# Fitting a two-helix minibinder to a DUF3617 family protein

A surface built from both strands and loops poses a mixed chemical problem. It offers nonpolar side chains to cover, but among them lie charges and exposed backbone groups that give up water only at a cost. Here such a surface belonged to a DUF3617 family protein from the Telluria group, and the candidate binder had 64 residues. The structures and binding effects described below were all calculated, and none was measured.

Target sequence: MRHITKGFLAGALIFGFAFAAPQNTWDGTYSAFSGYFLLYSNDLAEKAPPTKADRRASFAVQGAIAKTLFESIGPDQKDACGASTDLRIRSRGDLSCTHYKPDKKNPYTCHFGLDLKTGKSIAGSIC

Starting binder: VEEYIKQIEKLFRFLKQVKKQIKKTKDPEQKQLYEQEQQMVIKQLEYYQKLIKQAKAAKKKKKQ

A model of the two together, with the target as the first chain:
């Protein structure tokens, strides 16, 4: 009779399922993301309005995707691009991501770019 | 040393553009993006200025 109350451990397992997030299961669907883009010509340090002959895009993504991208590349760069104790930088090819610790709202940002004339990957930030 | 000076000049022009964007941008999230760029540029300027100082010190020791 007292072992029937241990059937409430099965209720605790049901509790565990109720608190478990199913978000770790990959299902092949797209997720929304947020960010900004800039169309330009020349390089980023001397950017100008885009033209027919020179049209480039810089993309800045923020939020969960930026954190995921930052965590997926590494290691942290040192003594480059203004890296410091408060500003962690990681890059891989034309992808450059930052973790700016003082920014509590959007601590992670990633940049990448496209040359829209050729479709080739280019840098999305000066660093 | 000359190549470091050229990079600093490029970064100052970029910093000027970023400061203008911060002033005119009203969207807080976009403004914050530009503020992060500003911090990165400032840090990179400090890095190149450090390299110039080190290069000039090495030149001075060679002449002695």
């Amino acid at each position: 009779m007292r072992h029937i109350t241990k059937g409430f451990l099965a209720g605790a397992l049901i509790f565990g399922f109720a608190f478990a997030a199913p978000q770790n299961t990959w299902d092949g669907t797209y997720s929304a993301f947020s960010g900004y883009f800039l169309l330009y010509s020349n390089d980023l340090a001397e950017k100008a309005p885009p033209t027919k002959a020179d049209r480039r895009a810089s993309f800045a993504v923020q939020g969960a995707i930026a954190k995921t991208l930052f965590e997926s590349i590494g290691p942290d760069q040192k003594d480059a691009c203004g890296a410091s104790t408060d500003l962690r930088i990681r890059s891989r090819g034309d992808l450059s991501c930052t973790h700016y610790k003082p920014d509590k709202k959007n601590p992670y940002t990633c940049h990448f770019g496209l040359d829209l004339k050729t479709g080739k990957s280019i840098a999305g930030s000066i660093c | 040393v000359e190549e470091y000076i050229k990079q600093i000049e490029k970064l100052f022009r970029f910093l000027k553009q970023v400061k203008k964007q911060i002033k005119k941008t009203k969207d807080p999230e976009q403004k914050q993006l530009y503020e992060q760029e500003q911090q990165m540029v400032i840090k990179q300027l400090e890095y190149y200025q450090k390299l110039i100082k080190q290069a000039k010190a090495a030149k001075k020791k060679k002449k002695q």

The model could not place the starting binder on the target with confidence. Each mutant was made from the best design so far, the incumbent, and compared with it. All substitutions were in the binder.

## The second helix across strands and loops

The first mutant combined Leu33Phe, Lys43Tyr and Tyr47Trp, all on the second helix, and its predicted effect was strongly positive. A defined complex appeared. Phe33 lay against target Tyr36 and Ala60. Tyr43 met target Gly82, Ser84, Leu87 and Tyr100 and hydrogen-bonded to Asp86, while Trp47 covered the target loop from Asp79 to Cys81, bonding to the Ala80 backbone. Broad rings plausibly suited these patches of mostly small residues, although their separate contributions were unknown. This mutant became the incumbent.

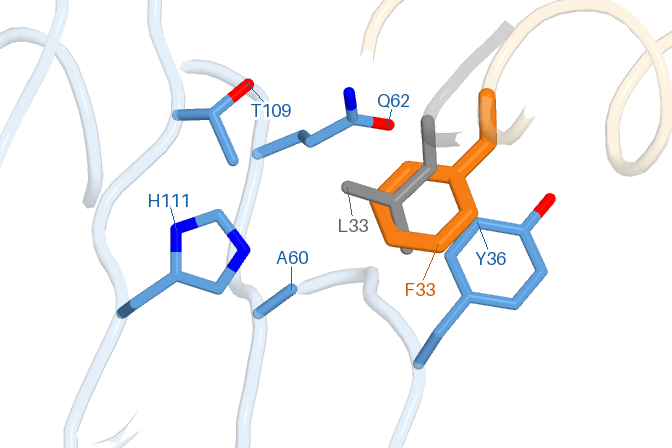
Leu33Phe near target Tyr36 and Ala60, with the old side chain gray, the new one orange and target residues blue. These views use one predicted model apiece and draw its polar contacts as dashes; some don't hold up in repeat predictions, and the text doesn't count them.

Gln32Ser with Gln36Glu was predicted to be tolerated, and the incumbent stayed. Ser32 gave up a hydrogen bond to target Asp103. Glu36 still touched target Tyr100, but lost glutamine's bonds to Gln62, Asp103, Thr109 and the Asn106 backbone, and put a negative charge beside Asp103. New interactions elsewhere, including a salt bridge from binder Lys10 to target Asp43, may have compensated.

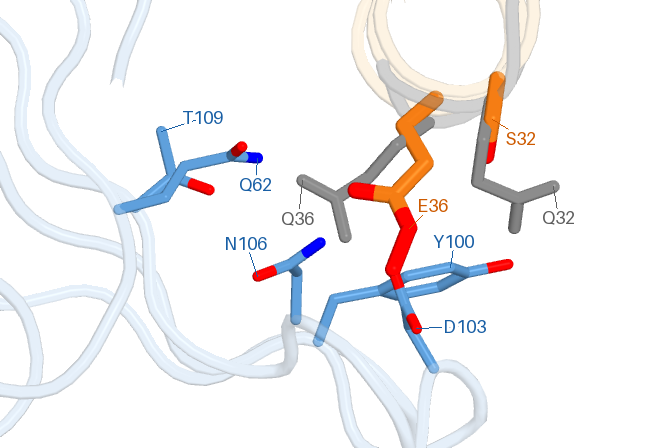
Gln36Glu and Gln32Ser near target Gln62, Tyr100 and Asp103.

Phe14Tyr and Trp47Tyr together made the design about as likely to bind, by the model, and were not kept. On the first helix, Tyr14 added target Leu44 to the existing contact with Ile126. Tyr47 held target Ala80 and Cys81 but lost Asp79 and the backbone hydrogen bond. Both positions seemed able to accept another aromatic ring.

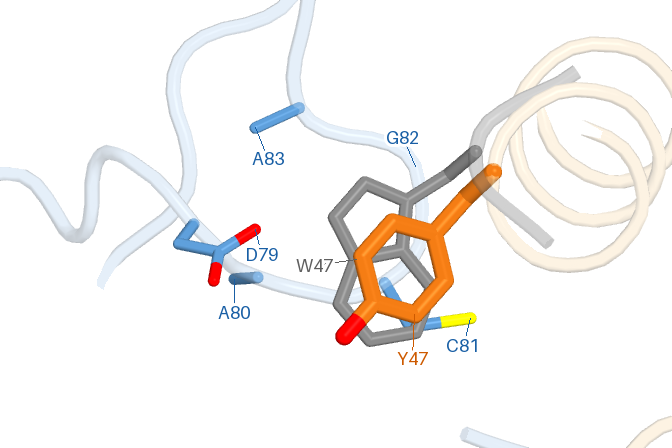
Trp47Tyr beside the target loop from Asp79 to Ala83.

The calculation favored Gln30Lys with Gln39Leu, which became the new incumbent. Neither residue changed partners: position 30 kept its packing and backbone hydrogen bond with target Tyr36, and position 39 stayed on target Tyr100. Binder Phe14 also reached target Leu44. Leucine may have made a better neighbor for a ring than a polar amide did, but the contacts offered no clear explanation.

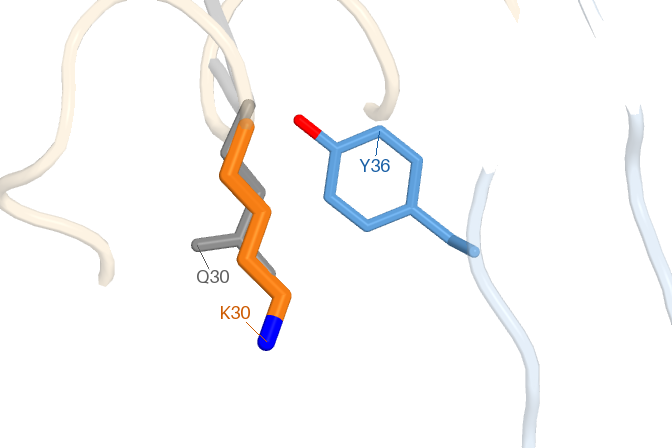
Gln30Lys beside target Tyr36.

## Around target His111 and Asp103

Phe33Tyr with Glu37Tyr was predicted to be damaging. Tyr33 gained contact with target Thr109 and hydrogen-bonded to His111, formerly the partner of Glu37. Tyr37 instead met target Ser125 and Ile126, bonding to the latter's backbone. Farther along, binder Met40, Tyr43 and Trp47 lost contact with target Thr98, Tyr100 and Cys81, respectively. The local gains may have come at the expense of the helix's overall fit.

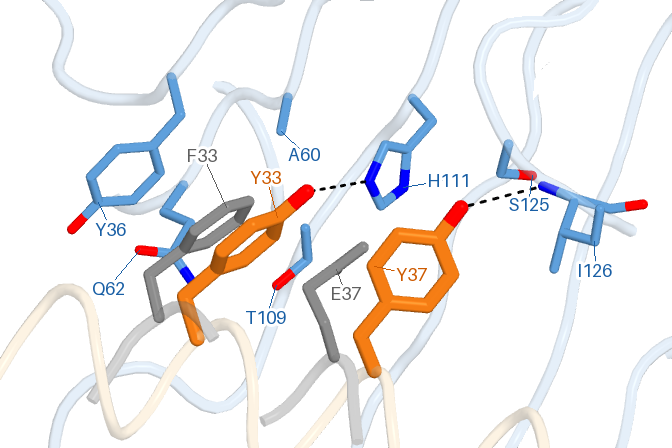
Phe33Tyr and Glu37Tyr near target Tyr36, His111 and Ile126.

For Gln7Glu with Gln36Asn, the predicted effect was negative. Position 7, on the first helix, had only grazed target Ile126 and now had no steady partner. The shorter Asn36 bonded to target Asp103 and touched Tyr100, but missed Thr109 and the Asn106 backbone. The first helix also lost contacts along target Leu44 to Glu46, so the cause could have lain on either helix.

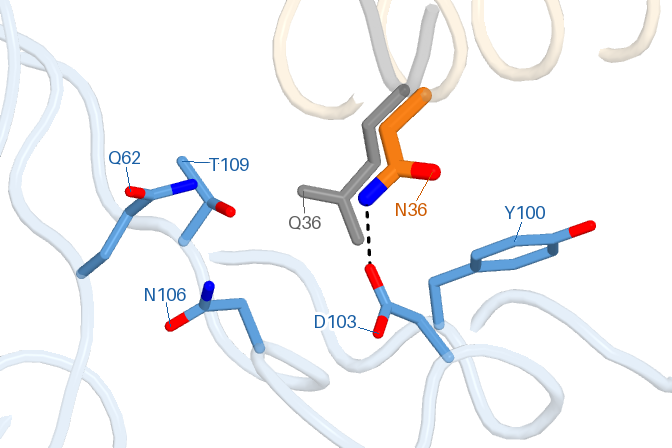
Gln36Asn among target Tyr100, Asp103, Asn106 and Thr109.

A mutant adding Gln17Ser to Phe33Tyr and Glu37Tyr was disfavored by the calculation. Ser17 kept a hydrogen bond to target Lys47 but lost glutamine's packing there and its bond to the Ala45 backbone. Tyr33 again bonded to target His111, while Tyr37 scarcely engaged the surface. Binder Met40 and Tyr43 lost the same partners as before, suggesting that the paired tyrosines disturbed the helix.

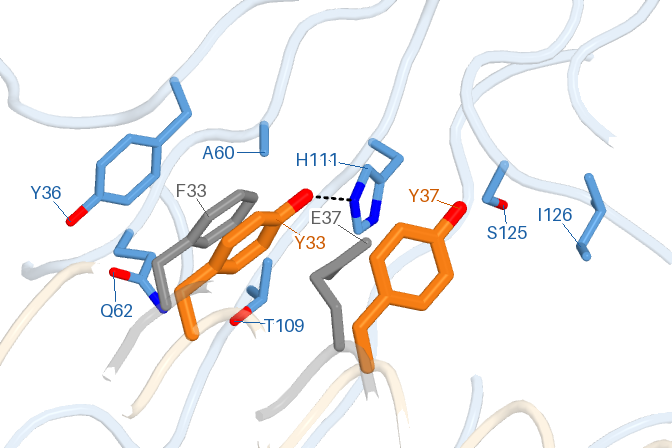
Phe33Tyr and Glu37Tyr beside target Thr109, His111 and Ser125.

## The target loop from Asp79 to Ser84

Leu39Phe with Tyr43Val left the design far less likely to bind, by the model. Phe39 remained on target Tyr100, but Val43 touched only Gly82, abandoning Ser84, Leu87 and Tyr100. Valine was probably too short to span from loop to strands, and its branched shape generally suits helices poorly. A penalty from Phe39 could not be excluded.

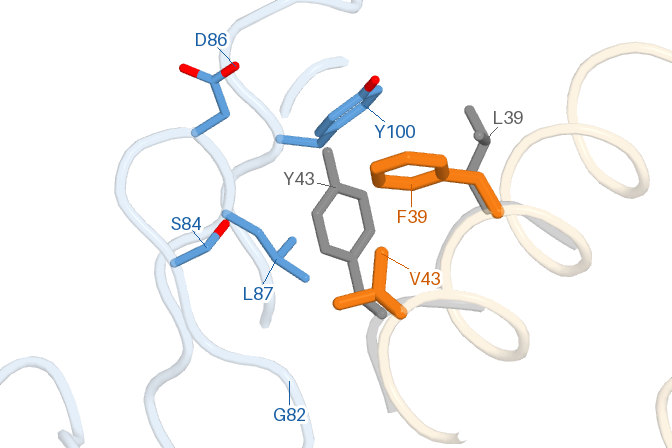
Tyr43Val and Leu39Phe near target Gly82, Leu87 and Tyr100.

The combination of Phe33Leu, Gln44Asn and Trp47Tyr was predicted to be severely damaging. Leu33 kept target Tyr36 and Ala60, though with a smaller side chain. Asn44 stayed on target Cys81 but traded Cys127 for Gly82. Tyr47 lost target Cys81 and Gly82, and its backbone partner changed from Ala80 to Asp79. Since Tyr47 had been tolerated earlier, suspicion fell mainly on the shrinkage at 33 and 44.

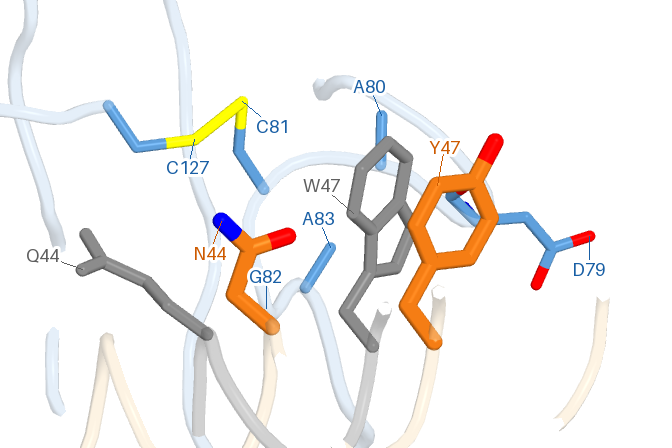
Trp47Tyr and Gln44Asn near target Asp79, Cys81 and Cys127.

Lys10Arg, Trp47Tyr and Tyr48Phe had a roughly neutral predicted effect, leaving the incumbent in place. Arg10 kept target Ala45, reached Ile126 and formed a salt bridge with Asp43. Tyr47 covered target Asp79 to Cys81, bonding to the Asp79 backbone, and Phe48 preserved the contact with Cys81. The loop appeared to accept different rings, unless a gain at position 10 concealed a loss.

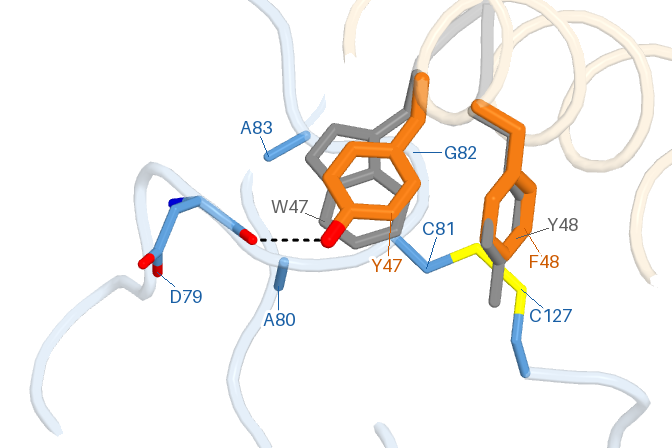
Trp47Tyr and Tyr48Phe beside target Asp79, Ala80 and Cys81.

The calculation strongly disfavored Lys30Trp with Leu39Phe and Trp47Thr. Trp30 touched target Tyr36 without the former backbone hydrogen bond, and Phe39 again rested on target Tyr100. Thr47 bonded to the target Gly82 backbone but packed only against Ala80. A hydrogen bond was probably a poor replacement for a ring covering the loop, although the other substitutions may have shared the cost.

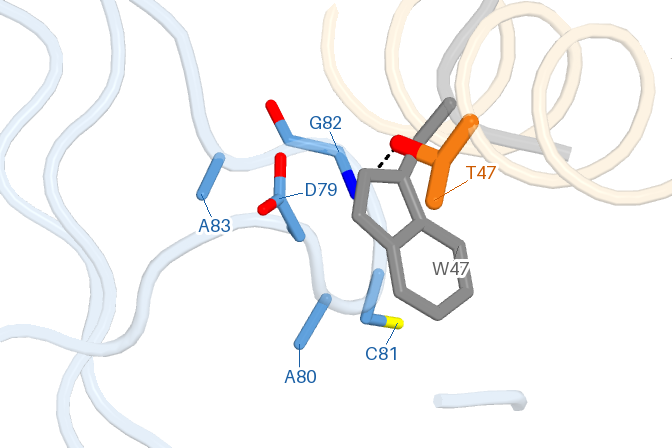
Trp47Thr against the target loop around Ala80 and Gly82.

## The strands bearing target Tyr36 and Leu87

A mutant carrying Glu29Leu, Lys30Met and Phe33Trp was less likely to bind, by the model. Position 29 stayed marginal, and Met30 retained packing but no backbone bond with target Tyr36. Trp33 extended beyond target Tyr36 and Ala60 to Gln62 and Thr109, while binder Gln36 lost its bonds to target Asp103 and Asn106. The larger ring may have displaced this polar neighbor.

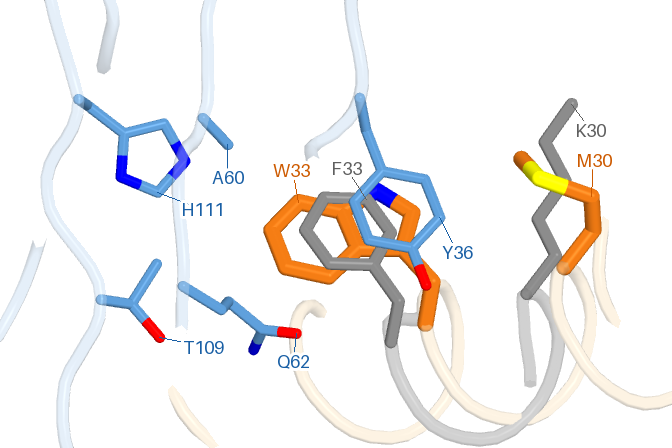
Phe33Trp and Lys30Met near target Tyr36, Ala60 and Gln62.

Phe33Tyr with Tyr48Pro had a strongly negative predicted effect. No reliable complex emerged to show what replaced the contacts of Phe33 with target Tyr36 and Ala60, or of Tyr48 with target Cys81. Other Tyr33 mutants had still docked, which pointed to proline: lacking an amide hydrogen, it could have broken the helix beside Trp47.

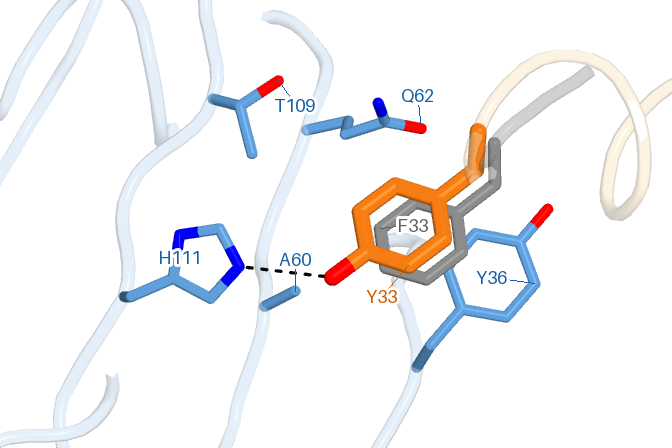
Phe33Tyr near target Tyr36, Ala60 and His111.

Phe33Asn with Tyr43Asp was predicted to be highly damaging, and the binder's position again became uncertain. Small polar groups had replaced the rings on target Tyr36 and Ala60 and on Leu87 and Tyr100. Beyond the lost nonpolar surface, Asp43 of the binder might have been repelled by target Asp86.

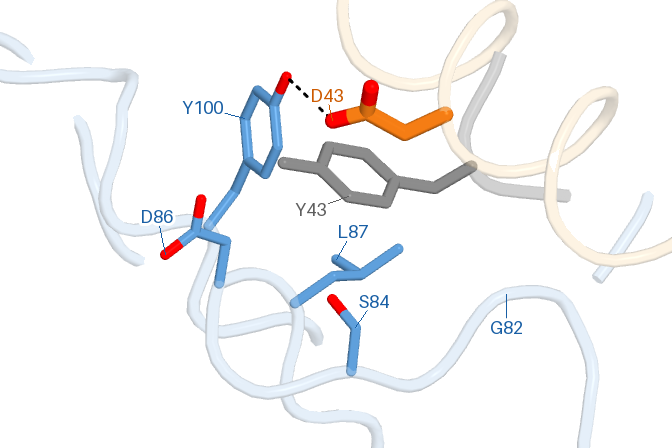
Tyr43Asp near target Asp86, Leu87 and Tyr100.

## Contacts along both helices

Leu11Phe with Glu37Lys was heavily disfavored by the calculation. Phe11, on the first helix, added target Cys127 to its contact with Ile126. Lys37 still hydrogen-bonded to target His111, while binder Tyr43 lost target Tyr100. These modest shifts did not explain so large an effect; crowding at 11 and charge reversal at 37 were both possible causes.

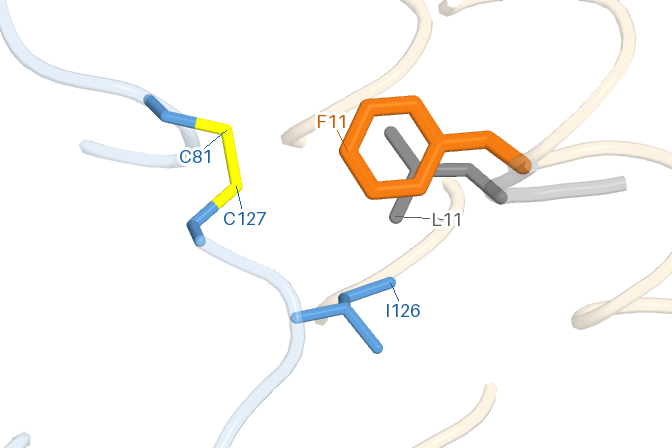
Leu11Phe near target Cys81, Ile126 and Cys127.

Gln32Arg, Phe33Leu and Met40Phe made binding much less likely, by the model. Arg32 turned a glancing contact into a close approach of like charges with target Lys105. Leu33 kept target Tyr36 and Ala60, and Phe40 kept target Leu87 and Thr98, but the first helix lost packing on target Leu44, Glu46 and Ile126. Repulsion and altered side-chain shapes may both have shifted the binder.

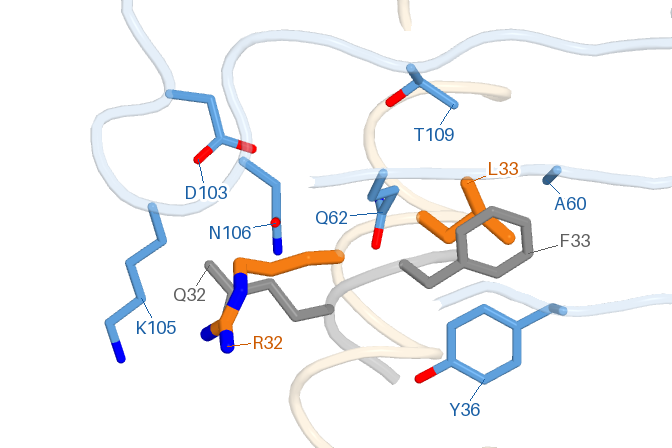
Phe33Leu and Gln32Arg near target Tyr36, Ala60 and Lys105.

The predicted effect of Gln32Ser with Phe33Tyr was negative. Ser32 was peripheral, as glutamine had been, and Tyr33 kept target Tyr36 and Ala60 while bonding to His111. Because Ser32 had appeared in a tolerated mutant, tyrosine was the likelier cause. Its hydroxyl may have cost more to remove from water than the new bond repaid.

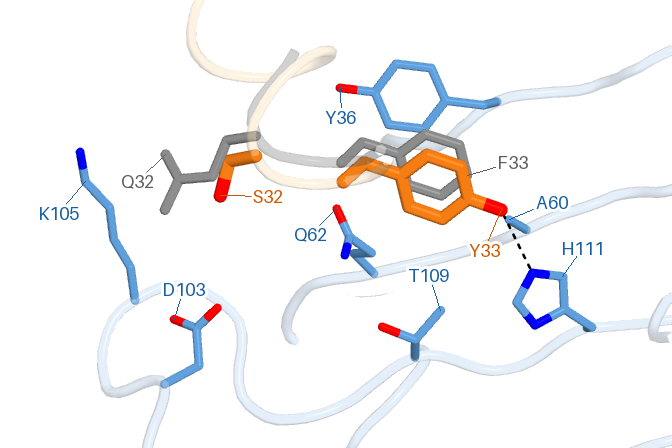
Phe33Tyr and Gln32Ser near target Tyr36, Asp103 and His111.

Lys30Tyr, Glu37Phe and Tyr48Phe were together predicted to be very damaging. The model found no dependable arrangement for these residues, whose predecessors had met target Tyr36, His111 and Cys81, respectively. Phe48 had been tolerated before, implicating the other rings. Phe37, in particular, could not supply glutamate's side-chain hydrogen bond.

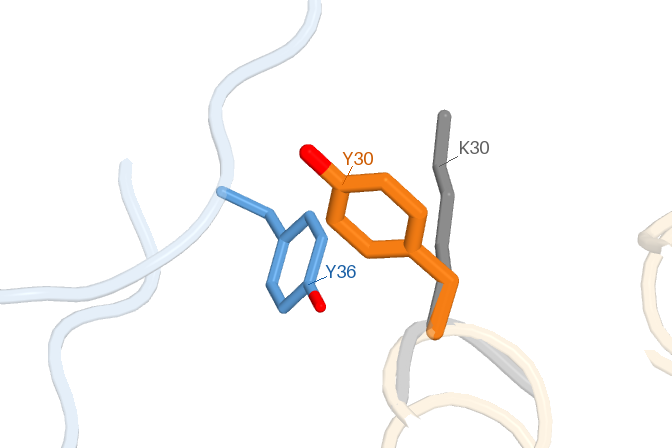
Lys30Tyr beside target Tyr36, with the mutant laid onto the incumbent's pose.

Lys10Arg with Gln36Lys was predicted to be advantageous and became the incumbent. Arg10 added a salt bridge to target Asp43, packing on Ile126 and a hydrogen bond to its backbone. Lys36 gave up target Thr109 but kept the Asn106 backbone bond, lay along Tyr100 and formed a salt bridge with Asp103. Binder Met40 moved from target Thr98 to Tyr100. Long, positive side chains plausibly suited both aspartates. Neither substitution was tested alone, and the earlier tolerance of Glu36 cautioned against crediting charge only.

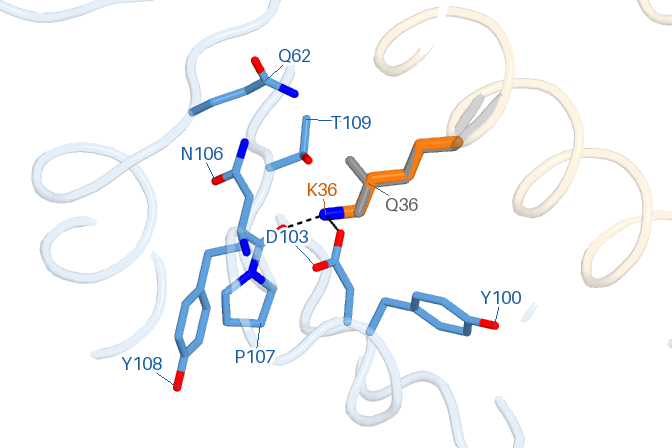
Gln36Lys among target Tyr100, Asp103 and Asn106.

## What the target asks of a binder

That last mutant was the best overall, with a confidently modelled interface and far better predicted binding than the start. It carried Lys10Arg, Gln30Lys, Leu33Phe, Gln36Lys, Gln39Leu, Lys43Tyr and Tyr47Trp.

Final binder: VEEYIKQIERLFRFLKQVKKQIKKTKDPEKKQFYEKEQLMVIYQLEWYQKLIKQAKAAKKKKKQ

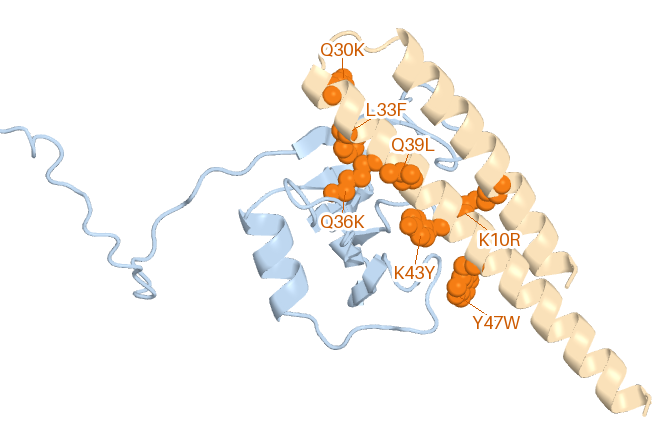
The final complex, with the target pale blue, the binder pale orange and side chains that differ from the start as orange spheres.

The predictions favored a row of aromatic side chains along the binder's second helix: phenylalanine at 33 on target Tyr36 and Ala60, tyrosine at 43 spanning target Gly82 to Leu87 and Tyr100, and tryptophan or tyrosine at 47 over the target loop around Ala80. Between them, binder Leu39 and Met40 supplied aliphatic packing on target Tyr100, while Gln44 and Tyr48 covered target Cys81. On the first helix, Leu11 and Phe14 met target Ile126.

Around this core, the calculations preferred long polar side chains: Arg10 and Lys36 facing target Asp43 and Asp103, Lys30 beside target Tyr36, and Glu37 bonding to target His111. Binder Arg13 and Gln17 engaged target Glu46 and Lys47.

The predictions argued against small residues at 43 or 47, any tested replacement for Phe33, rings at 30, 37 or 39, proline within the helix, and positive charge beside target Lys105. These warnings came from combined substitutions, so each remained an inference. Extra contacts often failed to improve predicted binding, particularly when established ones were lost elsewhere.